Redesigning an antibody against holo-ACP synthase

The target was holo-ACP synthase from Mycoplasmatota: MIGIDITKLSRFKNKTDAFLKKVLHPNELVLYNQLNNDEKIKFLATRWVIKEAIFKANNQKSSFSKLNIVKNKLKYWLIDNNEIIDHRFQISTSNDGDFVVAVVYLIDRR

The starting antibody Fv, with its heavy and light chains each numbered sequentially, was: VH: QVQLVESGGGLIQPGGSLRLSCAASGFTFSSYIMSWVRQAPGKGLEWVSVIYRSGNTLYADSVKGRFTISRDNSKNTLYLQMNSLRAEDTAVYYCARELLPLSPLDYWGQGTLVTVSS VL: QSALTQPPSASGSPGQSVTISCTGTSSDTENYGYVSWYQQHPGKAPKLMIYEDTKRPSGVPDRFSGSKSGNTASLTVSGLQAEDEADYYCSSFDLEKMVYVFGGGTKLTVL

In silico complex, binder last:
Amino acid sequence: MIGIDITKLSRFKNKTDAFLKKVLHPNELVLYNQLNNDEKIKFLATRWVIKEAIFKANNQKSSFSKLNIVKNKLKYWLIDNNEIIDHRFQISTSNDGDFVVAVVYLIDRR
Amino acid sequence: QVQLVESGGGLIQPGGSLRLSCAASGFTFSSYIMSWVRQAPGKGLEWVSVIYRSGNTLYADSVKGRFTISRDNSKNTLYLQMNSLRAEDTAVYYCARELLPLSPLDYWGQGTLVTVSS
Amino acid sequence: QSALTQPPSASGSPGQSVTISCTGTSSDTENYGYVSWYQQHPGKAPKLMIYEDTKRPSGVPDRFSGSKSGNTASLTVSGLQAEDEADYYCSSFDLEKMVYVFGGGTKLTVL
């Protein structure tokens, strides 16, 4: 299953704490709060577009705040409830100008 | 001030058991992922085990089945139970903390020496 | 087992720059995550100097810098001082096994 989503970075300026708590996992909020304002916008937009792509690939309605996305070595990973990588989800992103795109490939191995 | 203080090291014969403790202070212990890392005399660093906030644990292949990591959040203490000790387990054992999965070990204790010698 | 290769030693004179390499060996180039660097003085605990390939924790001087190109990460120590004489370890995360891997270490000597 494949999901794709695209968004503009500029849509994520000046978001409220309530919005952040609905979109970001608690672990993601820890990282977000360490960032400067420009990095915060990119972080939030990127997590949003990945989570939209996950929904489209998975066809399952988890709240965004339950999805913990970690960037490591130019790739993004979904962390499960045991705090380990869920390798079924393969995530790739690309940026150009004000746009960010995410593609999610869900490997059906079960 | 963040402190991690290891204890329980010493001299033990092969096949013996030791329990290491790591007392934490100066931070919210229950919010951190905790690891043990060891260093044989004159050698490099080797990761041994991790315990996550969920209680999930992972071990290096070299210690699986012999070592058990645990934590008591009410006492701010990390433990390593070491059984069936071998000469190659001789090392300084450090406890170290990690804020989030896949993040670095941002603070280390001073270590405790375990010597396994016949 | 460790697949991160460091030179066993490096040296430089006070005021010079030294670069220490950390090269991953892998049949799968996507197995390892970000590289971190740790400094260890004799008889002391390791101290985090660089994380996420290039970032410095608060309190680490900016003369310590990290970079990565391809499968090789590098730690550069500029403006060498006597107190920089220590062992330096790179570390990465095995993304499949969810464990840390350390390089063999580099002894930096200030001449």
């Amino acid at each position: 299953m494949i999901g794709i989503d695209i968004t503009k970075l500029s849509r994520f300026k000046n978001k409220t704490d309530a919005f952040l708590k609905k979109v970001l996992h608690p672990n993601e909020l820890v990282l977000y709060n360490q960032l400067n304002n420009d990095e915060k916008i990119k972080f939030l937009a990127t997590r949003w577009v990945i989570k939209e792509a996950i929904f489209k690939a998975n066809n399952q309605k988890s709240s965004f705040s339950k999805l913990n996305i970690v960037k490591n070595k130019l790739k993004y990973w979904l962390i499960d409830n045991n705090e380990i990588i869920d390798h079924r989800f393969q995530i790739s992103t690309s940026n150009d100008g004000d746009f960010v795109v995410a593609v999610v490939y869900l490997i059906d191995r079960r | 001030q963040v402190q991690l203080v290891e204890s329980g090291g010493g001299l033990i014969q092969p096949g013996g058991s030791l329990r290491l403790s790591c007392a934490a202070s100066g931070f919210t212990f229950s919010s951190y992922i905790m690891s043990w890392v060891r260093q044989a005399p004159g050698k490099g660093l080797e990761w041994v085990s991790v315990i996550y906030r969920s209680g999930n644990t992972l071990y290096a292949d070299s210690v699986k089945g012999r070592f058990t990591i645990s934590r008591d959040n009410s006492k701010n203490t990390l433990y390593l139970q070491m059984n069936s000790l071998r000469a190659e387990d001789t090392a300084v054992y450090y406890c170290a903390r990690e804020l989030l999965p896949l993040s670095p070990l941002d603070y280390w204790g001073q270590g405790t020496l375990v010597t396994v010698s016949s | 087992q460790s697949a991160l290769t460091q030179p066993p030693s490096a040296s430089g004179s006070p005021g010079q720059s030294v670069t220490i390499s950390c090269t991953g060996t892998s049949s799968d180039t996507e197995n390892y995550g970000y590289v971190s660097w740790y400094q260890q003085h004799p008889g002391k605990a390791p101290k985090l100097m660089i994380y996420e390939d290039t970032k410095r924790p608060s309190g680490v001087p900016d003369r310590f810098s990290g970079s990565k190109s391809g499968n090789t990460a590098s730690l550069t120590v500029s403006g060498l001082q006597a107190e920089d004489e220590a062992d330096y370890y790179c570390s990465s995360f095995d993304l499949e096994k969810m464990v840390y891997v350390f390089g063999g270490g580099t002894k930096l000597t200030v001449l």

All structures here were generated by a model, and the effects on binding were predicted from them rather than measured.

The first mutant combined heavy Tyr52His and heavy Leu99Tyr. Tyr52, in CDR-H2, had rested against the target's Glu83, and Leu99, in CDR-H3, against Val30 in a target helix. The pair was predicted to diminish binding sharply, and the starting design remained the template for further changes. The complex could not be modelled reliably, so it was unclear whether the smaller ring at 52 or the bulkier residue at 99 mattered more.

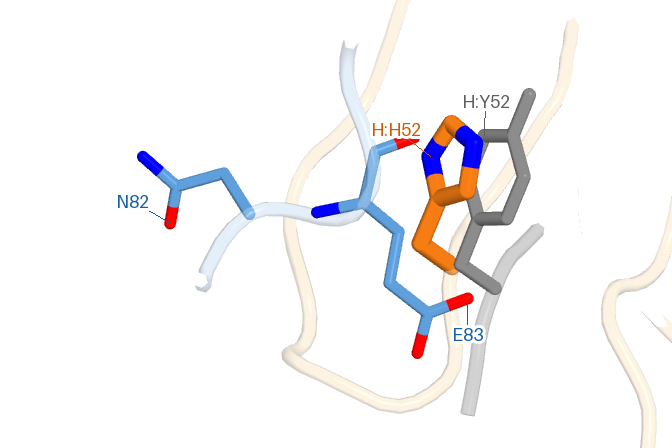
Heavy Tyr52His near the target's Asn82 and Glu83, with the old side chain in gray, the new one in orange and target residues in blue. Only one of the repeated predictions is pictured each time, with dashes for its possible hydrogen bonds; the description keeps to bonds found in a majority of the models.

Heavy Leu102Ile altered a CDR-H3 residue that touched the target's Val70, Asn72 and Ile85. The result was a large predicted loss, with no dependable binding geometry, and the leucine stayed. Isoleucine is equally hydrophobic but branches closer to the backbone, a shape that may have fitted this patch poorly.

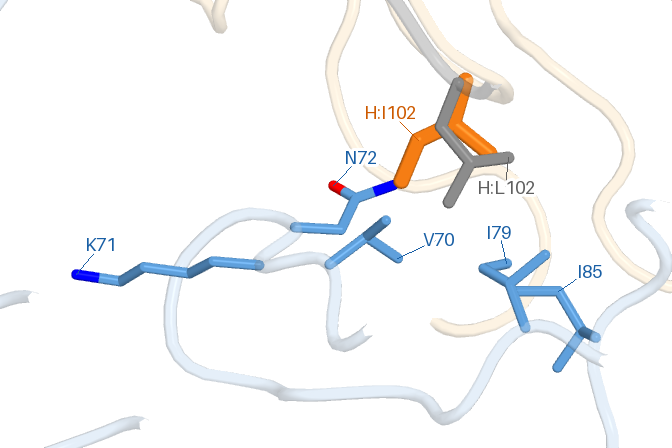
Heavy Leu102Ile with the target's Val70, Asn72 and Ile85.

In CDR-L3, light Leu95Phe replaced a residue that lay against the target's Trp77 and Ile85 and hydrogen-bonded through its backbone to His87. This was expected to hurt badly and was dropped. The antibody's placement became uncertain, perhaps because a rigid ring needed more room than the leucine had occupied.

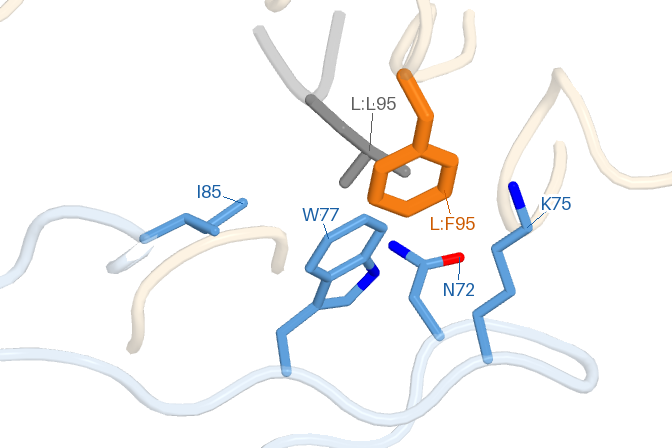
Light Leu95Phe beside the target's Trp77 and Ile85.

Light Gly33Tyr and light Tyr34Trp were made together in CDR-L1. Gly33 had only grazed the target's Asn72 and Lys73, while Tyr34 leaned on both and made a backbone hydrogen bond to Asn72. The modelled interface deteriorated severely, and neither replacement was kept. Extra bulk at adjacent positions may have crowded the loop, but there was no trustworthy structure to show it.

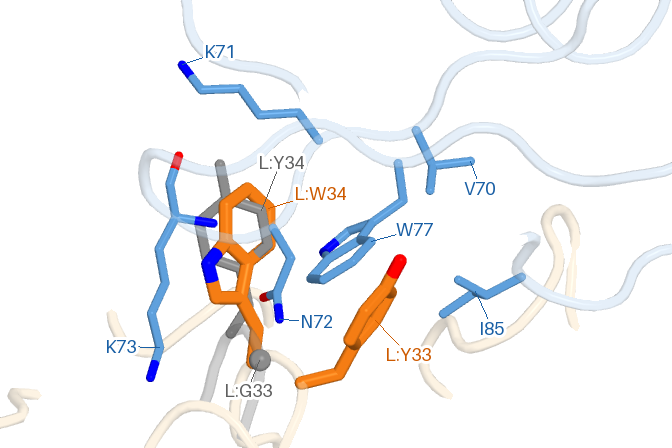
Light Gly33Tyr and Tyr34Trp facing the target's Lys71, Asn72 and Lys73.

Light Met98Gln changed a CDR-L3 side chain that sat on Ile84 and Ile85 in a target loop. It was predicted to boost binding, and this mutant became the template. Glutamine kept those contacts and added hydrogen bonds to the backbone of the target's Glu83 and Ile85. It has roughly methionine's reach but ends in an amide, which probably let it satisfy exposed backbone groups while still covering the isoleucines. Nearby, heavy Ser54 gained contact with the target's Asn82 and heavy Pro101 with Ile79, although heavy Asn56 lost its hydrogen bond to the Asn82 backbone.

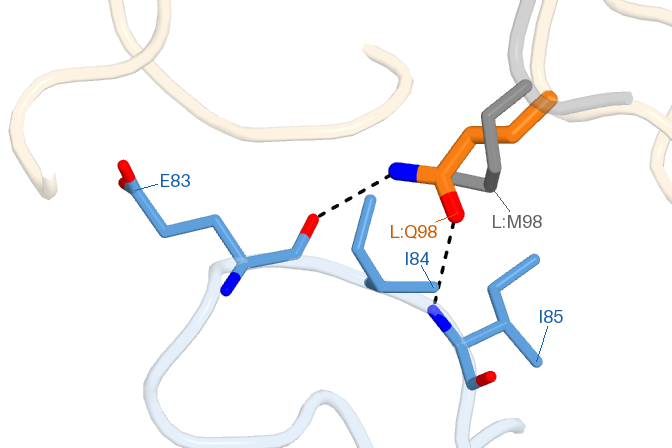
Light Met98Gln alongside the target's Glu83, Ile84 and Ile85.

Heavy Asn56Gln lengthened a CDR-H2 residue that now simply rested against the target's Asn82. The modelled interface improved, and the replacement joined light Gln98 in the template. Gln56 touched the target's Ile84 as well as Asn82, so the extra methylene probably helped by reaching farther along the loop. Light Glu96 also picked up a backbone hydrogen bond to the target's His87.

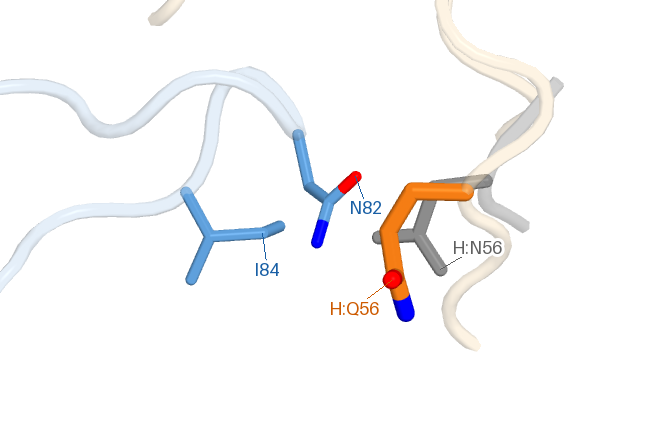
Heavy Asn56Gln with the target's Asn82 and Ile84.

Heavy Leu100Tyr put an aromatic ring in CDR-H3 where leucine had met the target's helical residues Asn27 and Leu31. It was predicted to be harmful and was set aside. Tyrosine held on to Leu31 but lost Asn27, suggesting that a flat ring followed the helix surface less well than a branched aliphatic group.

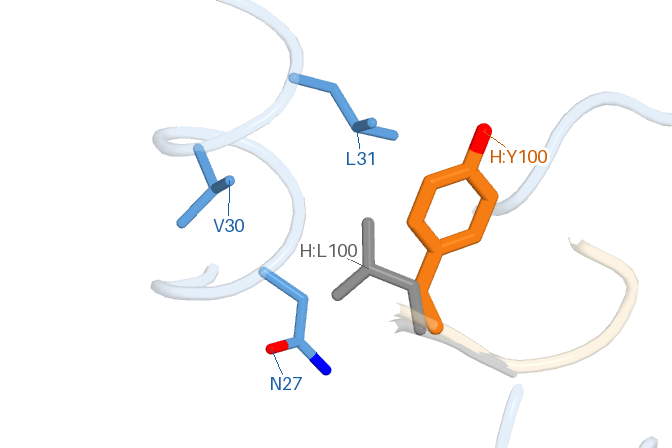
Heavy Leu100Tyr against the target's Asn27, Val30 and Leu31.

Heavy Leu102Ile was then tried on the template carrying both glutamines, where Leu102 contacted the target's Val70 and Ile85. Here it gave a predicted loss, and leucine was retained. Isoleucine reached Ile85 but not Val70. Heavy Pro101 also lost the target's Ile79, and the hydrogen bonds from light Glu96 to His87 and from light Gln98 to the Glu83 backbone disappeared. Moving the branch point apparently disturbed the neighbors as well as the local fit.

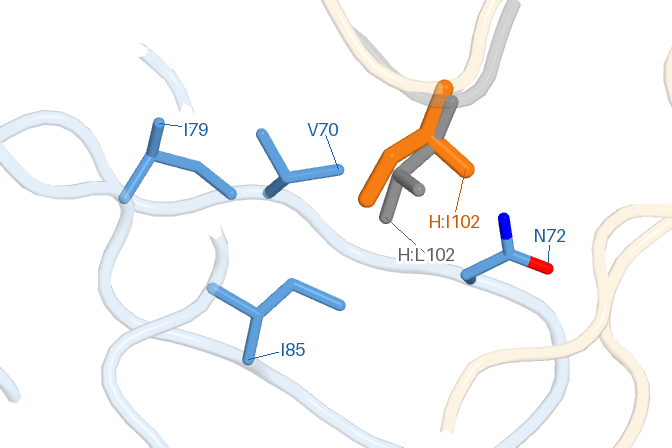
Heavy Leu102Ile among the target's Val70, Ile79 and Ile85.

Another mutant paired heavy Leu99Tyr with heavy Pro101Leu. In the template, Leu99 only brushed the target's Val30, and Pro101 lay against Ile79 and Glu83. The combination was expected to hurt, so the template stood. Tyr99 made fuller contact with Val30, but Leu101 kept only Ile79. Heavy Leu102 traded the target's Ile85 for Asn72, heavy Leu58 left Ile84, and light Glu96 lost its bond to His87. Removing proline's constraint may have reshaped CDR-H3, though the tyrosine could also have been responsible.

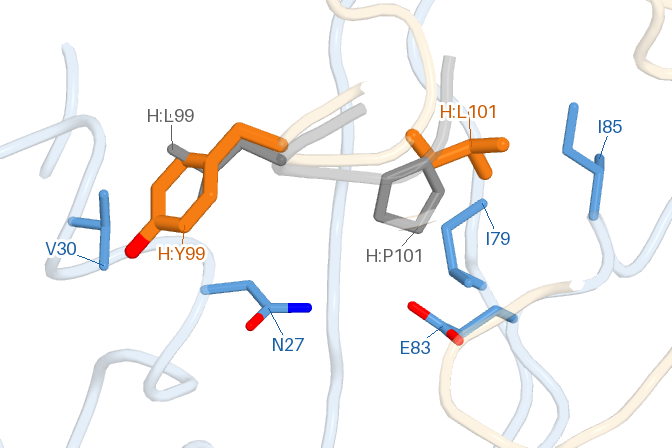
Heavy Leu99Tyr and Pro101Leu near the target's Val30, Ile79 and Glu83.

Light Tyr34Trp was next made alone, at the residue that touched the target's Asn72 and Lys73 and bonded through its backbone to Asn72. It was predicted to be harmless but brought no clear gain, so tyrosine stayed. Tryptophan reproduced the same contacts, as might be expected where the hydrogen bond needs no particular side chain. This cast suspicion on Gly33Tyr in the earlier pair, although the template had since changed.

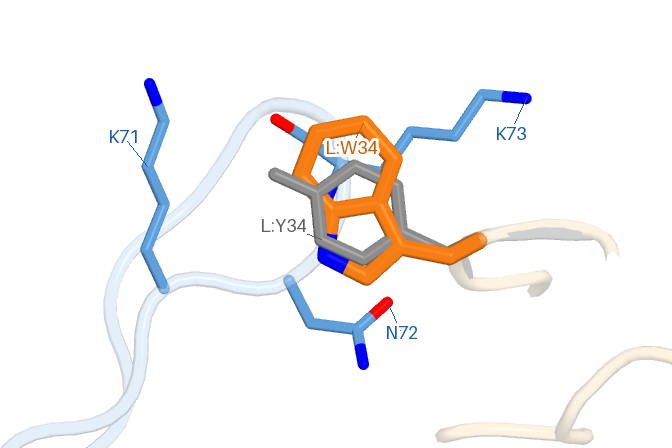
Light Tyr34Trp next to the target's Asn72 and Lys73.

Light Gly33Ser added a small side chain where glycine had scarcely met the target's Asn72 and Lys73. Binding was predicted to diminish greatly, and the mutant was discarded. Serine's contacts were just as faint, while heavy Leu58 lost the target's Ile84 and light Gln98 lost its bond to the Glu83 backbone. The local contacts did not explain so large an effect. CDR-L1 may have needed a backbone conformation that glycine adopts most easily, which would also fit the Gly33Tyr result.

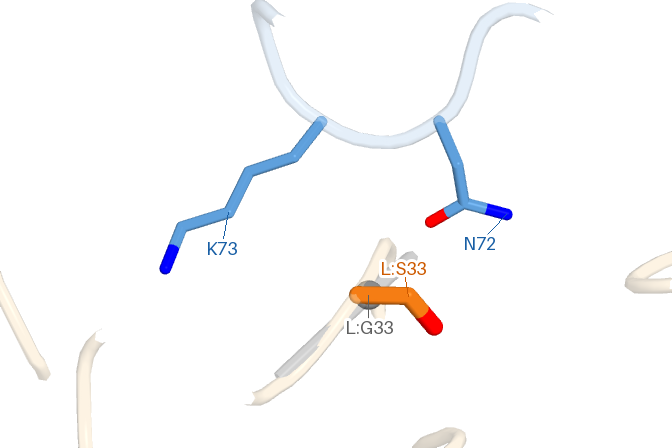
Light Gly33Ser near the target's Asn72 and Lys73.

Heavy Ser54Leu was combined with light Tyr34Leu. Ser54 had touched the target's Asn82, hydrogen-bonded to that residue's backbone and used its own backbone to bond to Glu83, while Tyr34 lay along Asn72 and Lys73. A large predicted loss followed, and both were rejected. No convincing complex emerged. Leucine could not have supplied the serine hydroxyl's hydrogen bond, a plausible cost, but the two replacements were not separated.

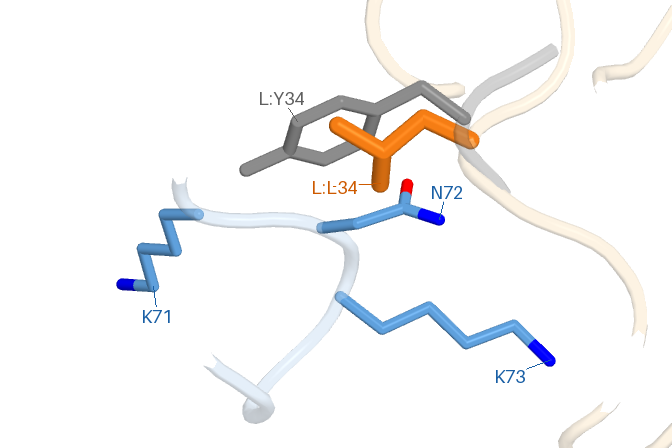
Light Tyr34Leu with the target's Lys71, Asn72 and Lys73.

Heavy Tyr52Lys and heavy Leu100His changed residues that covered the target's Glu83 and Ile84, and its Asn27 and Leu31, respectively. The modelled interface deteriorated markedly, leaving the template unchanged. Lys52 touched Glu83 without forming a salt bridge and lost Ile84. His100, like tyrosine before it, kept only Leu31. Heavy Ser54 let go of the target's Asn82 and heavy Leu58 of Ile84, and new contacts at Asn72 and Lys73 apparently did not compensate. Either replacement could have contributed, since both gave up contact surface.

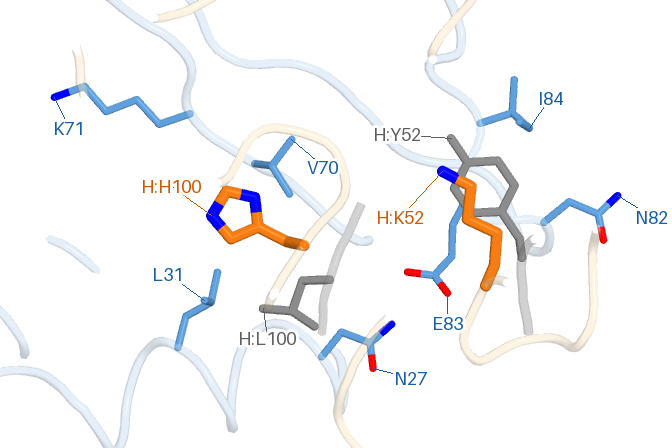
Heavy Tyr52Lys and Leu100His with the target's Asn27, Leu31, Glu83 and Ile84.

Heavy Arg53Lys came together with light Tyr34Asp. Arg53 had hydrogen-bonded to the target's Asn27 and held Glu83 through a salt bridge, a backbone hydrogen bond and close contact, while Tyr34 still bordered Asn72 and Lys73. The pair was predicted to be helpful and became the template. Lys53 gave up Asn27 but preserved the interactions with Glu83. Asp34 kept the contact and backbone bond with Asn72 and, instead of leaning on Lys73, hydrogen-bonded to its backbone.

Light Thr29 and Glu30 also gained backbone hydrogen bonds to the target's Lys73. That lysine lost a salt bridge with light Asp53 but escaped the like charge of light Lys68, and heavy Leu58 lost the target's Ile84. A closer polar fit around Lys73 may explain the predicted gain, though neither replacement was tested alone.

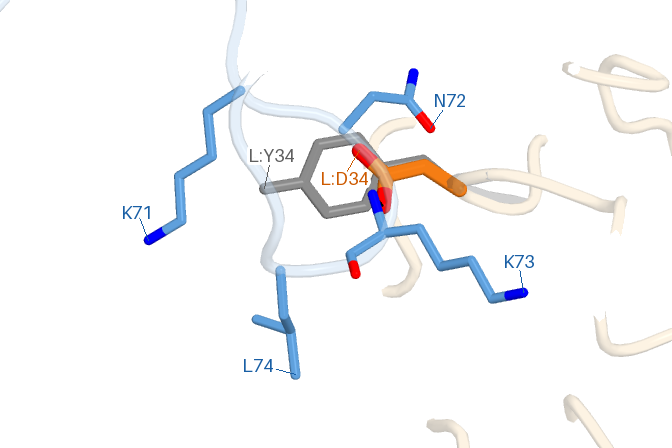
Light Tyr34Asp beside the target's Asn72, Lys73 and Leu74.

Light Leu95Tyr replaced a leucine that now touched the target's Lys73 and Trp77 and kept its backbone bond to His87. It was expected to hurt severely and was not adopted. As with phenylalanine, no reliable arrangement was found, strengthening the inference that this site had little room for a ring.

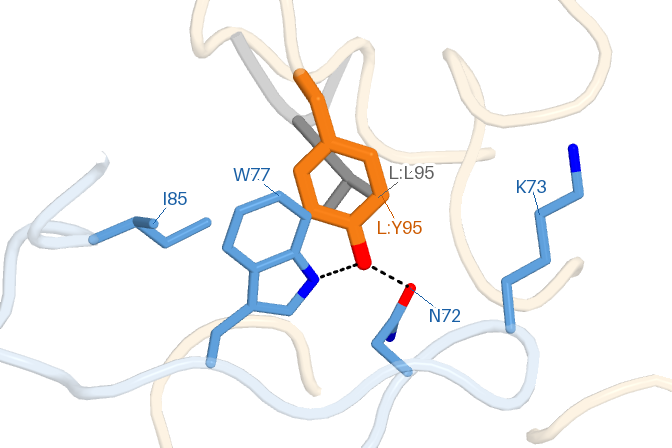
Light Leu95Tyr near the target's Lys73, Trp77 and Ile85.

The best design overall carried heavy Arg53Lys and Asn56Gln with light Tyr34Asp and Met98Gln. It was predicted to bind far better than the starting antibody, with moderate confidence in the modelled interface.

Its sequence was: VH: QVQLVESGGGLIQPGGSLRLSCAASGFTFSSYIMSWVRQAPGKGLEWVSVIYKSGQTLYADSVKGRFTISRDNSKNTLYLQMNSLRAEDTAVYYCARELLPLSPLDYWGQGTLVTVSS VL: QSALTQPPSASGSPGQSVTISCTGTSSDTENYGDVSWYQQHPGKAPKLMIYEDTKRPSGVPDRFSGSKSGNTASLTVSGLQAEDEADYYCSSFDLEKQVYVFGGGTKLTVL

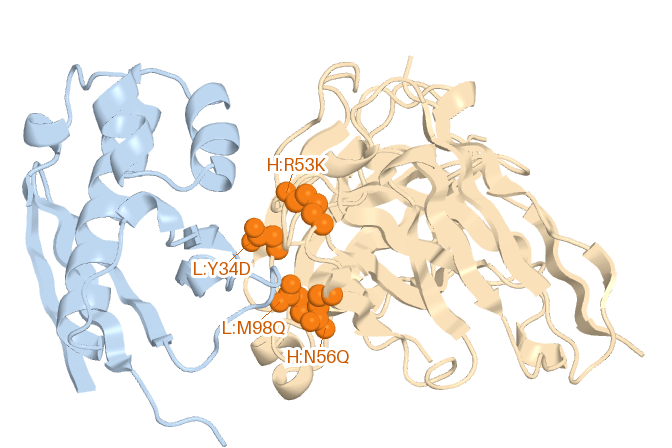
The whole final complex, with the target in pale blue, the antibody in pale orange and the side chains that differ from the start as orange spheres.

Against this target, the predictions favored gripping the loop from Asn82 to Ile85 with both polar and nonpolar contacts. Glutamines at light 98 and heavy 56 covered the loop, the former also bonding to its backbone. The best design kept a positive charge at heavy 53 for the target's Glu83, a small hydroxyl at heavy 54 for Asn82, and heavy Tyr52 and Pro101 against Glu83, though these positions were only changed in pairs. Around the target's Asn72 and Lys73, the models favored backbone hydrogen bonds from CDR-L1, with glycine at light 33. Light 34 accepted either a large ring or, alongside heavy Lys53, an aspartate.

Leucine was preferred at heavy 100 against the target's Asn27 and Leu31, at heavy 102 against Val70 and Ile85, and at light 95 against Trp77. The predictions argued against rings at heavy 100 or light 95, isoleucine at heavy 102, and even a small side chain at light 33.